Biochemist: The target is a DUF86 domain-containing protein, or possibly one domain of it: MAKRILKFFISDILDAANKIENYVESIEDFDDFKNNEEKIDAIVRNFEIIGEAANNIPKEIKLKYPDINWRDMVTMRNILSHEYFQVALQVVWDTIKEDIPNIKLLMEHILKDLEDK

The starting design is a 94-residue minibinder: PKKPEEQTDEEYEKKAKEVYELVEKYGGDVEKVVDILVEEMKKYLKDLYGLYYFYFRLKSMIRRYAKKYGLNPSKALKANLEALEKLEEILKSQ

Backbone model:
Amino acid sequence: MAKRILKFFISDILDAANKIENYVESIEDFDDFKNNEEKIDAIVRNFEIIGEAANNIPKEIKLKYPDINWRDMVTMRNILSHEYFQVALQVVWDTIKEDIPNIKLLMEHILKDLEDK
Amino acid sequence: PKKPEEQTDEEYEKKAKEVYELVEKYGGDVEKVVDILVEEMKKYLKDLYGLYYFYFRLKSMIRRYAKKYGLNPSKALKANLEALEKLEEILKSQ
């Protein structure tokens, strides 16, 4: 995969993760989250972007970054495309709190590596 | 047994405890722990949606349990992920 194309997918993941954090910035707890349909729709869309971008990264490249759980990104997209994803809102909330901050840091690290001369 | 989405945090905490106990019992042999988890879980994880839901809930609880009791979650997390991969393969082949 060309370095420029990989950088595009990593930027997509980072941008979507940033948007997710921005959407939840004012949400205090799960009860507030589950009742905010507009933010849930936006957040789900951004998780789908993350999973799609991760799915487009070749296995050979993913092996260079074994500390990143690429599988979780793709698996999250799969659960959210299911017609009953509203039941999975607890999973979405937990992922936002527990994984999104680290995903951002890891994507920023990759982008920095790709920019080094 | 209940559907994965009907289980409580306490039920997932009990499962997380079980994973840590298996890791200790078998001296950190993740492959043995995975084999046991797969045989147990295939009895009640019957579709991909339930499998993915259970996986994420258990992952979160494994981390919380480790934080609560000062445990290293690495082998338990690895066992959960490998069980997901094996169960996914089984379910897709049906």
């Amino acid at each position: 995969m060309a370095k420029r194309i990989l950088k595009f997918f990593i930027s997509d993941i980072l941008d979507a993760a940033n948007k997710i954090e921005n959407y939840v910035e004012s949400i205090e707890d799960f009860d507030d989250f589950k009742n905010n349909e507009e933010k849930i729709d936006a957040i789900v869309r951004n998780f789908e972007i993350i999973g799609e971008a991760a799915n487009n990264i070749p296995k050979e490249i993913k092996l260079k970054y074994p500390d990143i759980n690429w599988r979780d990104m793709v698996t999250m997209r799969n659960i959210l495309s299911h017609e009953y994803f509203q039941v999975a809102l607890q999973v979405v909330w937990d992922t936002i709190k527990e994984d999104i901050p680290n995903i951002k840091l890891l994507m920023e690290h990759i982008l920095k590596d790709l920019e080094d001369k | 047994p209940k559907k994965p989405e009907e289980q409580t945090d306490e039920e997932y905490e009990k499962k997380a405890k079980e994973v840590y106990e298996l890791v200790e019992k078998y001296g950190g042999d993740v492959e043995k722990v995975v084999d046991i988890l797969v045989e147990e879980m295939k009895k009640y994880l019957k579709d991909l949606y339930g499998l993915y839901y259970f996986y994420f809930r258990l992952k979160s609880m494994i981390r919380r349990y480790a934080k609560k009791y000062g445990l290293n979650p690495s082998k338990a997390l690895k066992a959960n992920l490998e069980a997901l991969e094996k169960l996914e393969e089984i379910l897709k082949s049906q």

Where do they meet?

Structural biologist: All structures and binding outcomes here are computed predictions, with nothing measured at the bench. The binder's third helix lays Tyr49, Tyr52, Tyr53 and Phe56 on a largely hydrophobic target patch that includes Thr75, Met76, Ile79, Val87 and Val91. Further along, binder Lys59, Arg63 and Arg64 meet the target's acidic Asp72, Asp94, Glu98 and Asp99. The fourth helix reaches target Arg71.

Biochemist: What do Asp47Ser and Leu81Phe do to the starting design?

Structural biologist: Predicted binding is essentially unchanged. Binder position 47 lies in a loop and makes no lasting contact either way, while Phe81, on the fourth helix, rests against target Arg71 as leucine does. Neither mutation is kept.

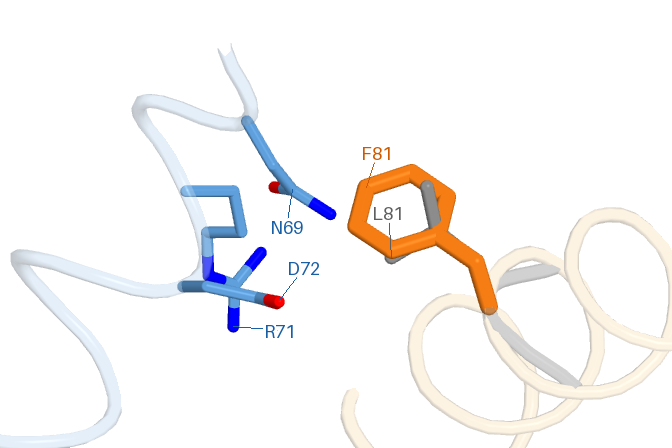
Leu81Phe near target Asn69, Arg71 and Asp72, with the old side chain gray, the new one orange and target residues blue. The close-ups each come from a single predicted structure, whose polar contacts are dashed; the text counts only contacts that most of the models share.

Biochemist: And Tyr53Ser with Arg57Ser?

Structural biologist: That design is predicted to bind worse than the start. Tyr53 covers target Ile79, Val87, Ala88 and Val91, and Arg57 leans on Val91. The serines hardly reach this surface, probably leaving it underpacked. Binder Arg64 also loses its salt bridges.

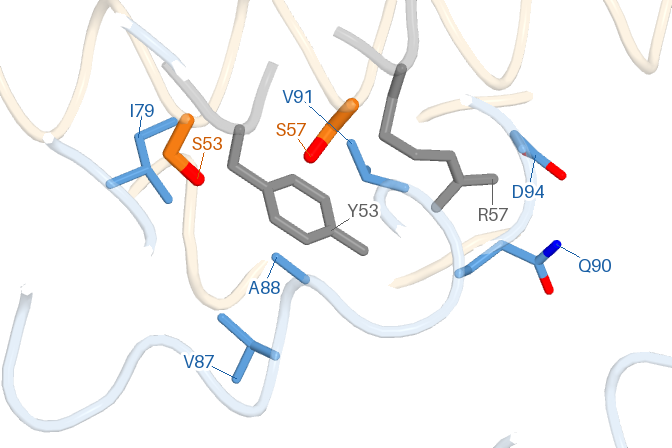
Tyr53Ser and Arg57Ser beside target Ile79, Val87, Ala88 and Val91.

Biochemist: How about Tyr53Pro with Lys59Met?

Structural biologist: Computed binding goes down sharply. No reliable binding arrangement emerges, so the new contacts are unknown. Proline could disrupt the third helix, and methionine cannot replace Lys59's salt bridges to target Asp72 and Asp99.

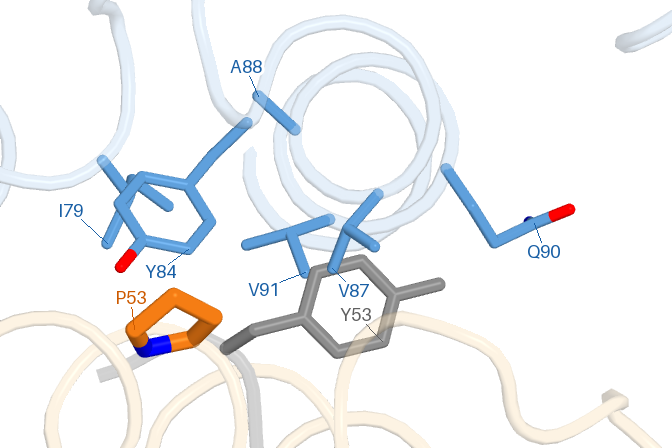
Tyr53Pro with target Ile79, Val87, Ala88 and Val91.

Biochemist: What happens with Glu5Arg and Tyr52Lys?

Structural biologist: Predicted binding is reduced. Binder position 5, in a loop, touches target Val87 either way. Lys52 keeps tyrosine's contacts with target Thr75 and Ile79 but loses Asn78, and a charge may sit poorly on that uncharged surface.

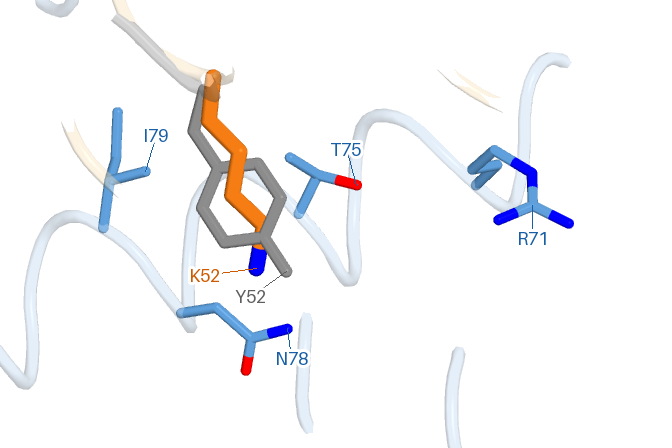
Tyr52Lys near target Thr75, Asn78 and Ile79.

Biochemist: And Tyr52Thr with Glu85Gln?

Structural biologist: Computed binding stays about level. Thr52 retains the packing on target Thr75, Asn78 and Ile79 and adds a hydrogen bond to Asn78, so a ring seems dispensable here. Gln85, on the fourth helix, settles against target Arg71. The start remains the best design so far.

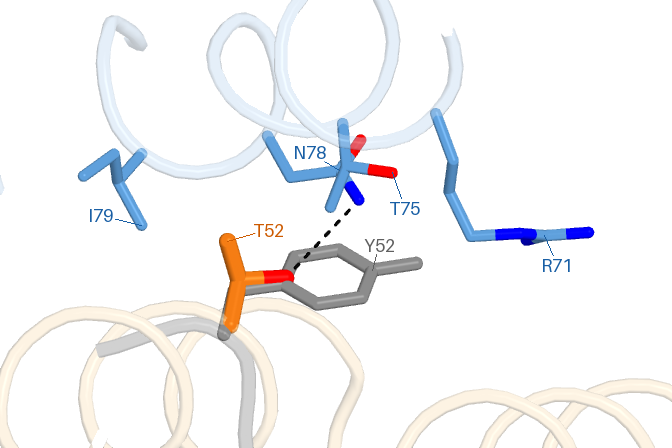
Tyr52Thr facing target Thr75, Asn78 and Ile79.

Biochemist: What about Tyr53Arg with Lys59Arg?

Structural biologist: The pair is predicted to bind worse. Arg59 preserves the salt bridges and adds a hydrogen bond to target Thr95, but Arg53 loses target Ala88 and Val91. I suspect the exchange of a ring for a charge on hydrophobic ground, though neither mutation is isolated.

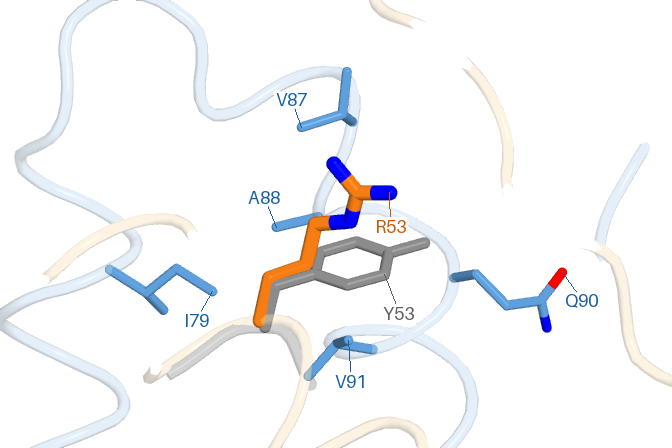
Tyr53Arg beside target Ile79, Val87, Ala88 and Val91.

Biochemist: How do Tyr55Phe and Ser60Ala fare?

Structural biologist: Predicted binding is greatly reduced. Each removes a hydroxyl from the third helix. Phe55 still touches target Asp72 but cannot hydrogen-bond to it, and Ala60 rests on target Asp94, giving up serine's bond to Glu98. Those carboxylates probably need their donors, although the separate costs are unknown.

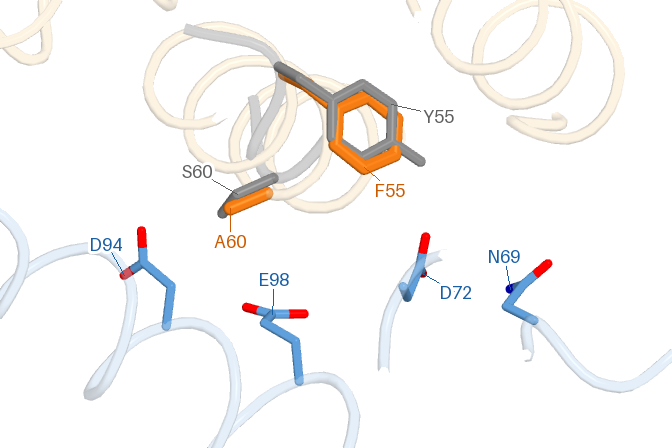
Tyr55Phe and Ser60Ala with target Asp72, Asp94 and Glu98.

Biochemist: And Asp47Ser with Tyr49Phe?

Structural biologist: Predicted binding is improved, making this the best design so far, and both mutations carry forward. Tyr49 packs on target Ile79 and His82 and hydrogen-bonds to the Tyr84 backbone. Phe49 gives up that bond and packs on Ile79, Tyr84 and Val87, perhaps fitting this hydrophobic corner more comfortably. Ser47 still makes no lasting contact, so Phe49 is the likelier contributor.

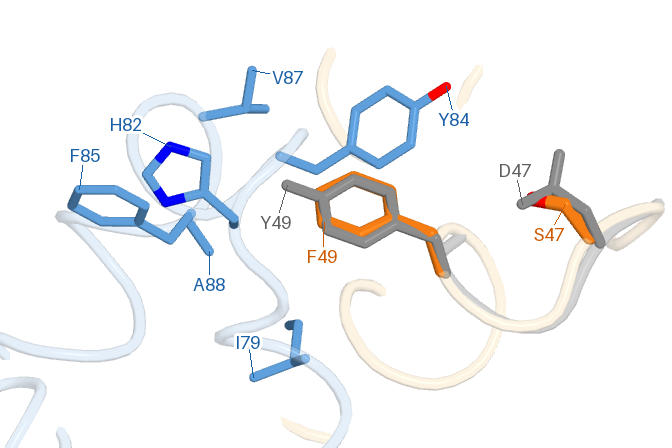
Tyr49Phe and Asp47Ser, with target Ile79, His82, Tyr84 and Val87.

Biochemist: On that design, what do Leu81Phe and Leu84Lys do?

Structural biologist: Computed binding goes up, and both are kept in a new best design so far. Phe81 stays against target Arg71. On the same helix, Leu84 only grazes the target, whereas Lys84 hydrogen-bonds to Thr75, despite lying near Arg71's like charge. Salt bridges also form from binder Arg57 to target Asp94 and binder Glu85 to Arg71. The earlier neutral design containing Leu81Phe hints that lysine matters more, without proving it.

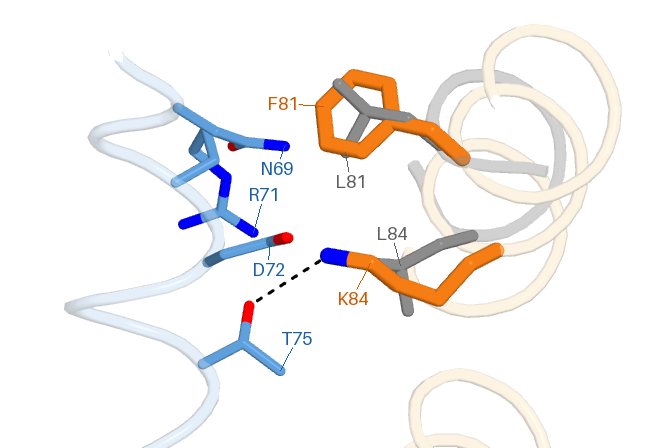
Leu84Lys and Leu81Phe near target Arg71, Asp72 and Thr75.

Biochemist: What about adding Phe56Leu and Glu88Ala?

Structural biologist: That is predicted to bind far worse than the best design so far. Phe56 sits centrally, on target Asp72, Thr75, Met76 and Val91. Leucine reaches Ile79 but loses Asp72 and may fill the space less well. Ala88 removes the fourth helix's Glu88 salt bridge to target Arg71, which could also be costly.

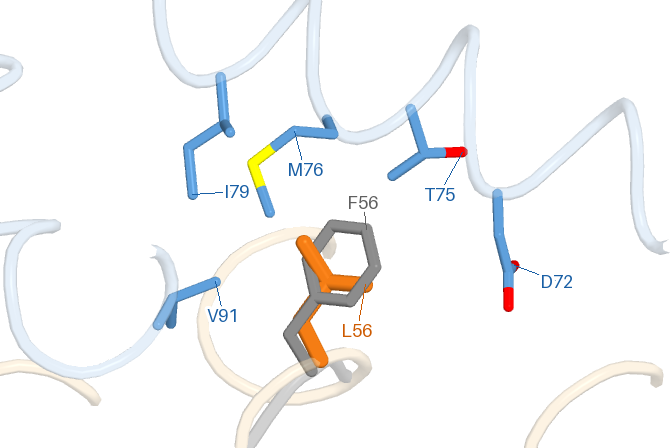
Phe56Leu among target Asp72, Thr75, Met76, Ile79 and Val91.

Biochemist: And Arg63Phe with Glu85Arg?

Structural biologist: Computed binding goes down steeply. Arg63 now pairs with target Glu98 and Asp99, which phenylalanine scarcely touches. Arg85 replaces a salt bridge to target Arg71 with a like charge that hardly makes contact. Lost charge pairing on both helices is a plausible cause.

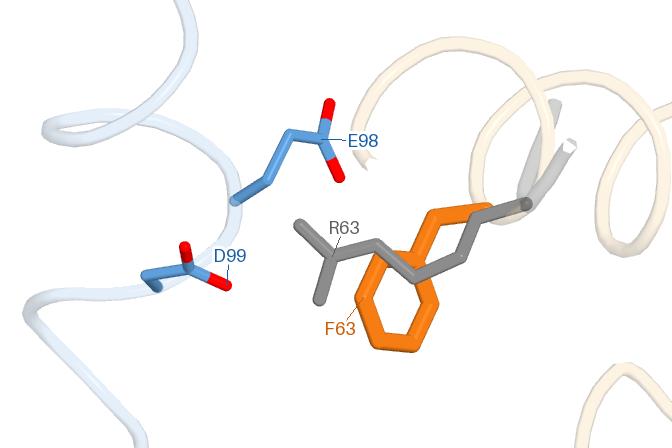
Arg63Phe opposite target Glu98 and Asp99.

Biochemist: How do Phe49Ser and Phe81His compare?

Structural biologist: Predicted binding is reduced. In the best design so far, Phe49 lies across target Ile79, His82, Val87 and Ala88, while serine packs only on Tyr84. His81 merely brushes target Arg71 and its neighbours. Both positions lose packing, so either could be responsible.

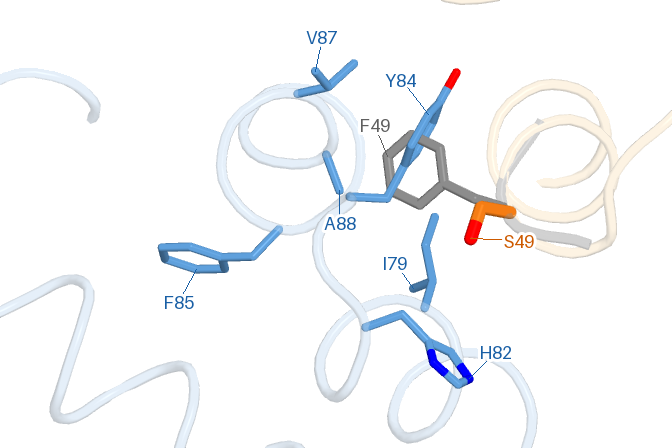
Phe49Ser near target Ile79, His82, Tyr84, Val87 and Ala88.

Biochemist: What of Arg63Leu with Arg64Val?

Structural biologist: This design is predicted to bind much worse. Leu63 forfeits the salt bridges to target Glu98 and Asp99. Val64 packs on Glu98 but cannot balance its charge. Since Arg64 only skims the target in the best design so far, Arg63 is probably the greater loss.

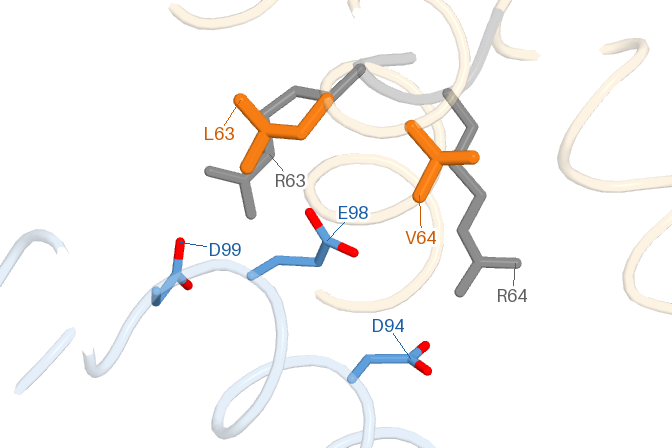
Arg63Leu and Arg64Val facing target Asp94, Glu98 and Asp99.

Biochemist: And Ser60Arg with Glu85Gln?

Structural biologist: Computed binding goes down. Arg60 trades serine's hydrogen bond for salt bridges to target Glu98 and Asp99 and a bond to Thr95. However, Gln85 cannot form a salt bridge with target Arg71, and binder Arg57 and Glu88 lose theirs too. The new pairings may not repay those losses.

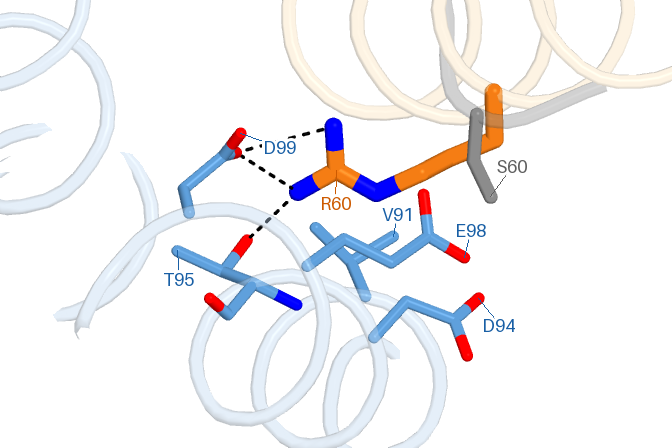
Ser60Arg with target Asp94, Thr95, Glu98 and Asp99.

Biochemist: What happens with Arg57Ser and Ser60Lys?

Structural biologist: Predicted binding is reduced. Lys60 takes over Arg57's salt bridge to target Asp94, but serine's hydrogen bond to Glu98 disappears, as does Arg57's packing on target Gln90 and Val91. Relocating the charge apparently cannot replace everything the original pair does.

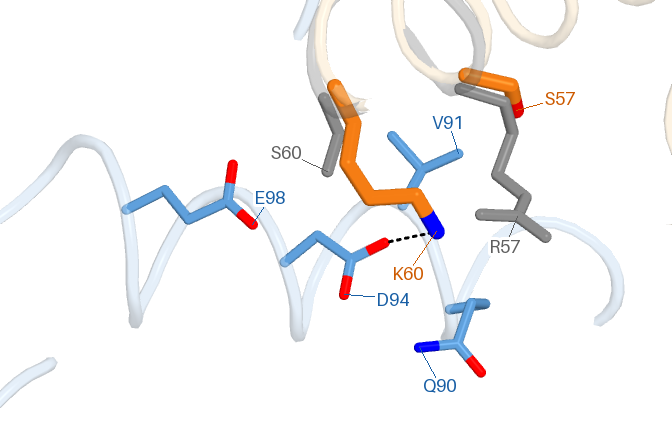
Ser60Lys and Arg57Ser beside target Gln90, Val91, Asp94 and Glu98.

Biochemist: How about Tyr55Leu with Phe56Trp?

Structural biologist: Computed binding goes down heavily, and the binder's placement becomes too uncertain to read contacts. Leucine lacks Tyr55's hydroxyl for target Asp72, and tryptophan may be too bulky for Phe56's place against target Met76 and Val91.

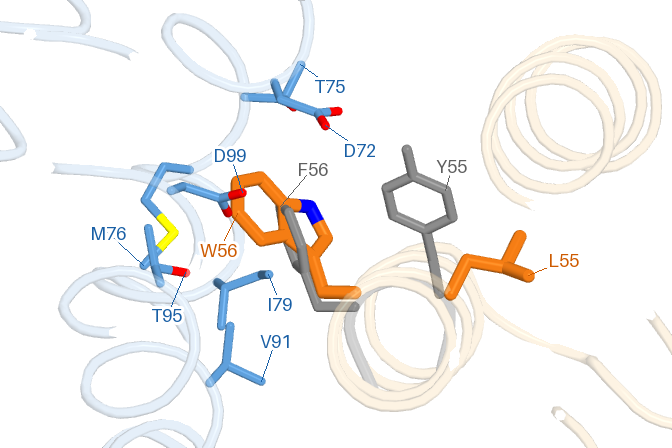
Phe56Trp and Tyr55Leu near target Asp72, Thr75, Met76 and Val91.

Biochemist: And Ala66Gly with Lys75Ile?

Structural biologist: Predicted binding is about unchanged. These binder positions, on the third and fourth helices respectively, have no persistent target contact before or after. Neither mutation is kept.

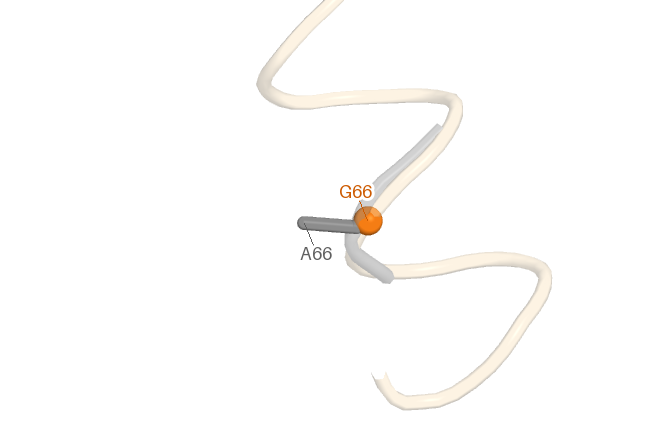
Ala66Gly, with no target residue close enough to draw.

Biochemist: What do Lys59His and Lys84Gln do?

Structural biologist: The design is predicted to bind far worse. His59 offers a hydrogen bond to target Asp99 in place of salt bridges to Asp72 and Asp99. Gln84 bonds to target Arg71 instead of Thr75, and binder Ser60 and Arg63 lose their links to target Glu98. Shorter and mostly uncharged, histidine probably suits this acidic patch poorly, though glutamine may contribute.

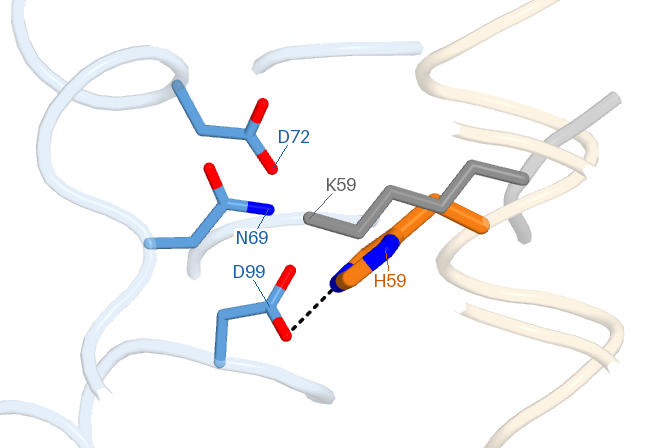
Lys59His near target Asn69, Asp72 and Asp99.

Biochemist: Which design is best overall?

Structural biologist: The one carrying Asp47Ser, Tyr49Phe, Leu81Phe and Leu84Lys. It is predicted to bind far better than the start, with a confidently modelled interface. Its sequence is: PKKPEEQTDEEYEKKAKEVYELVEKYGGDVEKVVDILVEEMKKYLKSLFGLYYFYFRLKSMIRRYAKKYGLNPSKALKANFEAKEKLEEILKSQ

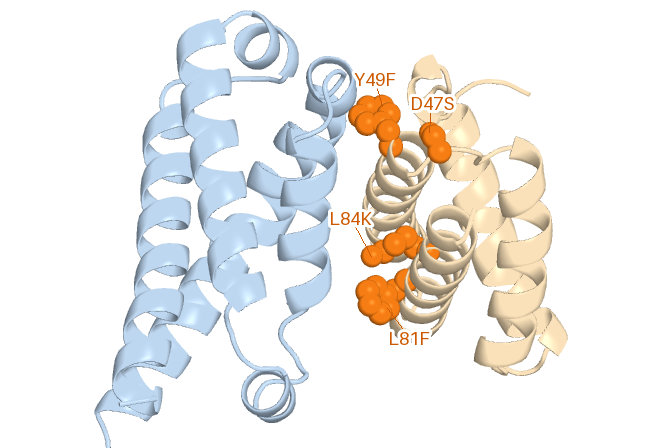
The final complex, with the target pale blue, the binder pale orange and side chains that differ from the start as orange spheres.

Biochemist: So what does this target want from a binder?

Structural biologist: The predictions favor an aromatic core with matched polar edges, though paired mutations leave individual contributions uncertain. Binder Phe49, Tyr53 and Phe56 cover the target's hydrophobic patch around Met76, Ile79, Val87 and Val91, while position 52 appears to accept tyrosine or threonine.

At the acidic edge, they favor positive side chains at binder 57, 59 and 63, facing target Asp94, Asp72, Glu98 and Asp99, plus the hydroxyls of Tyr55 and Ser60. On the fourth helix, they favor Phe81, Glu85 and Glu88 around target Arg71, with Lys84 reaching target Thr75.

They argue against shrinking or charging the rings at 49 and 53, resizing Phe56, putting proline in the contact helix, or stripping the hydroxyls and paired charges. Even an acidic surface does not reward every added positive charge: designs with arginine or lysine at binder position 60 are predicted to bind worse.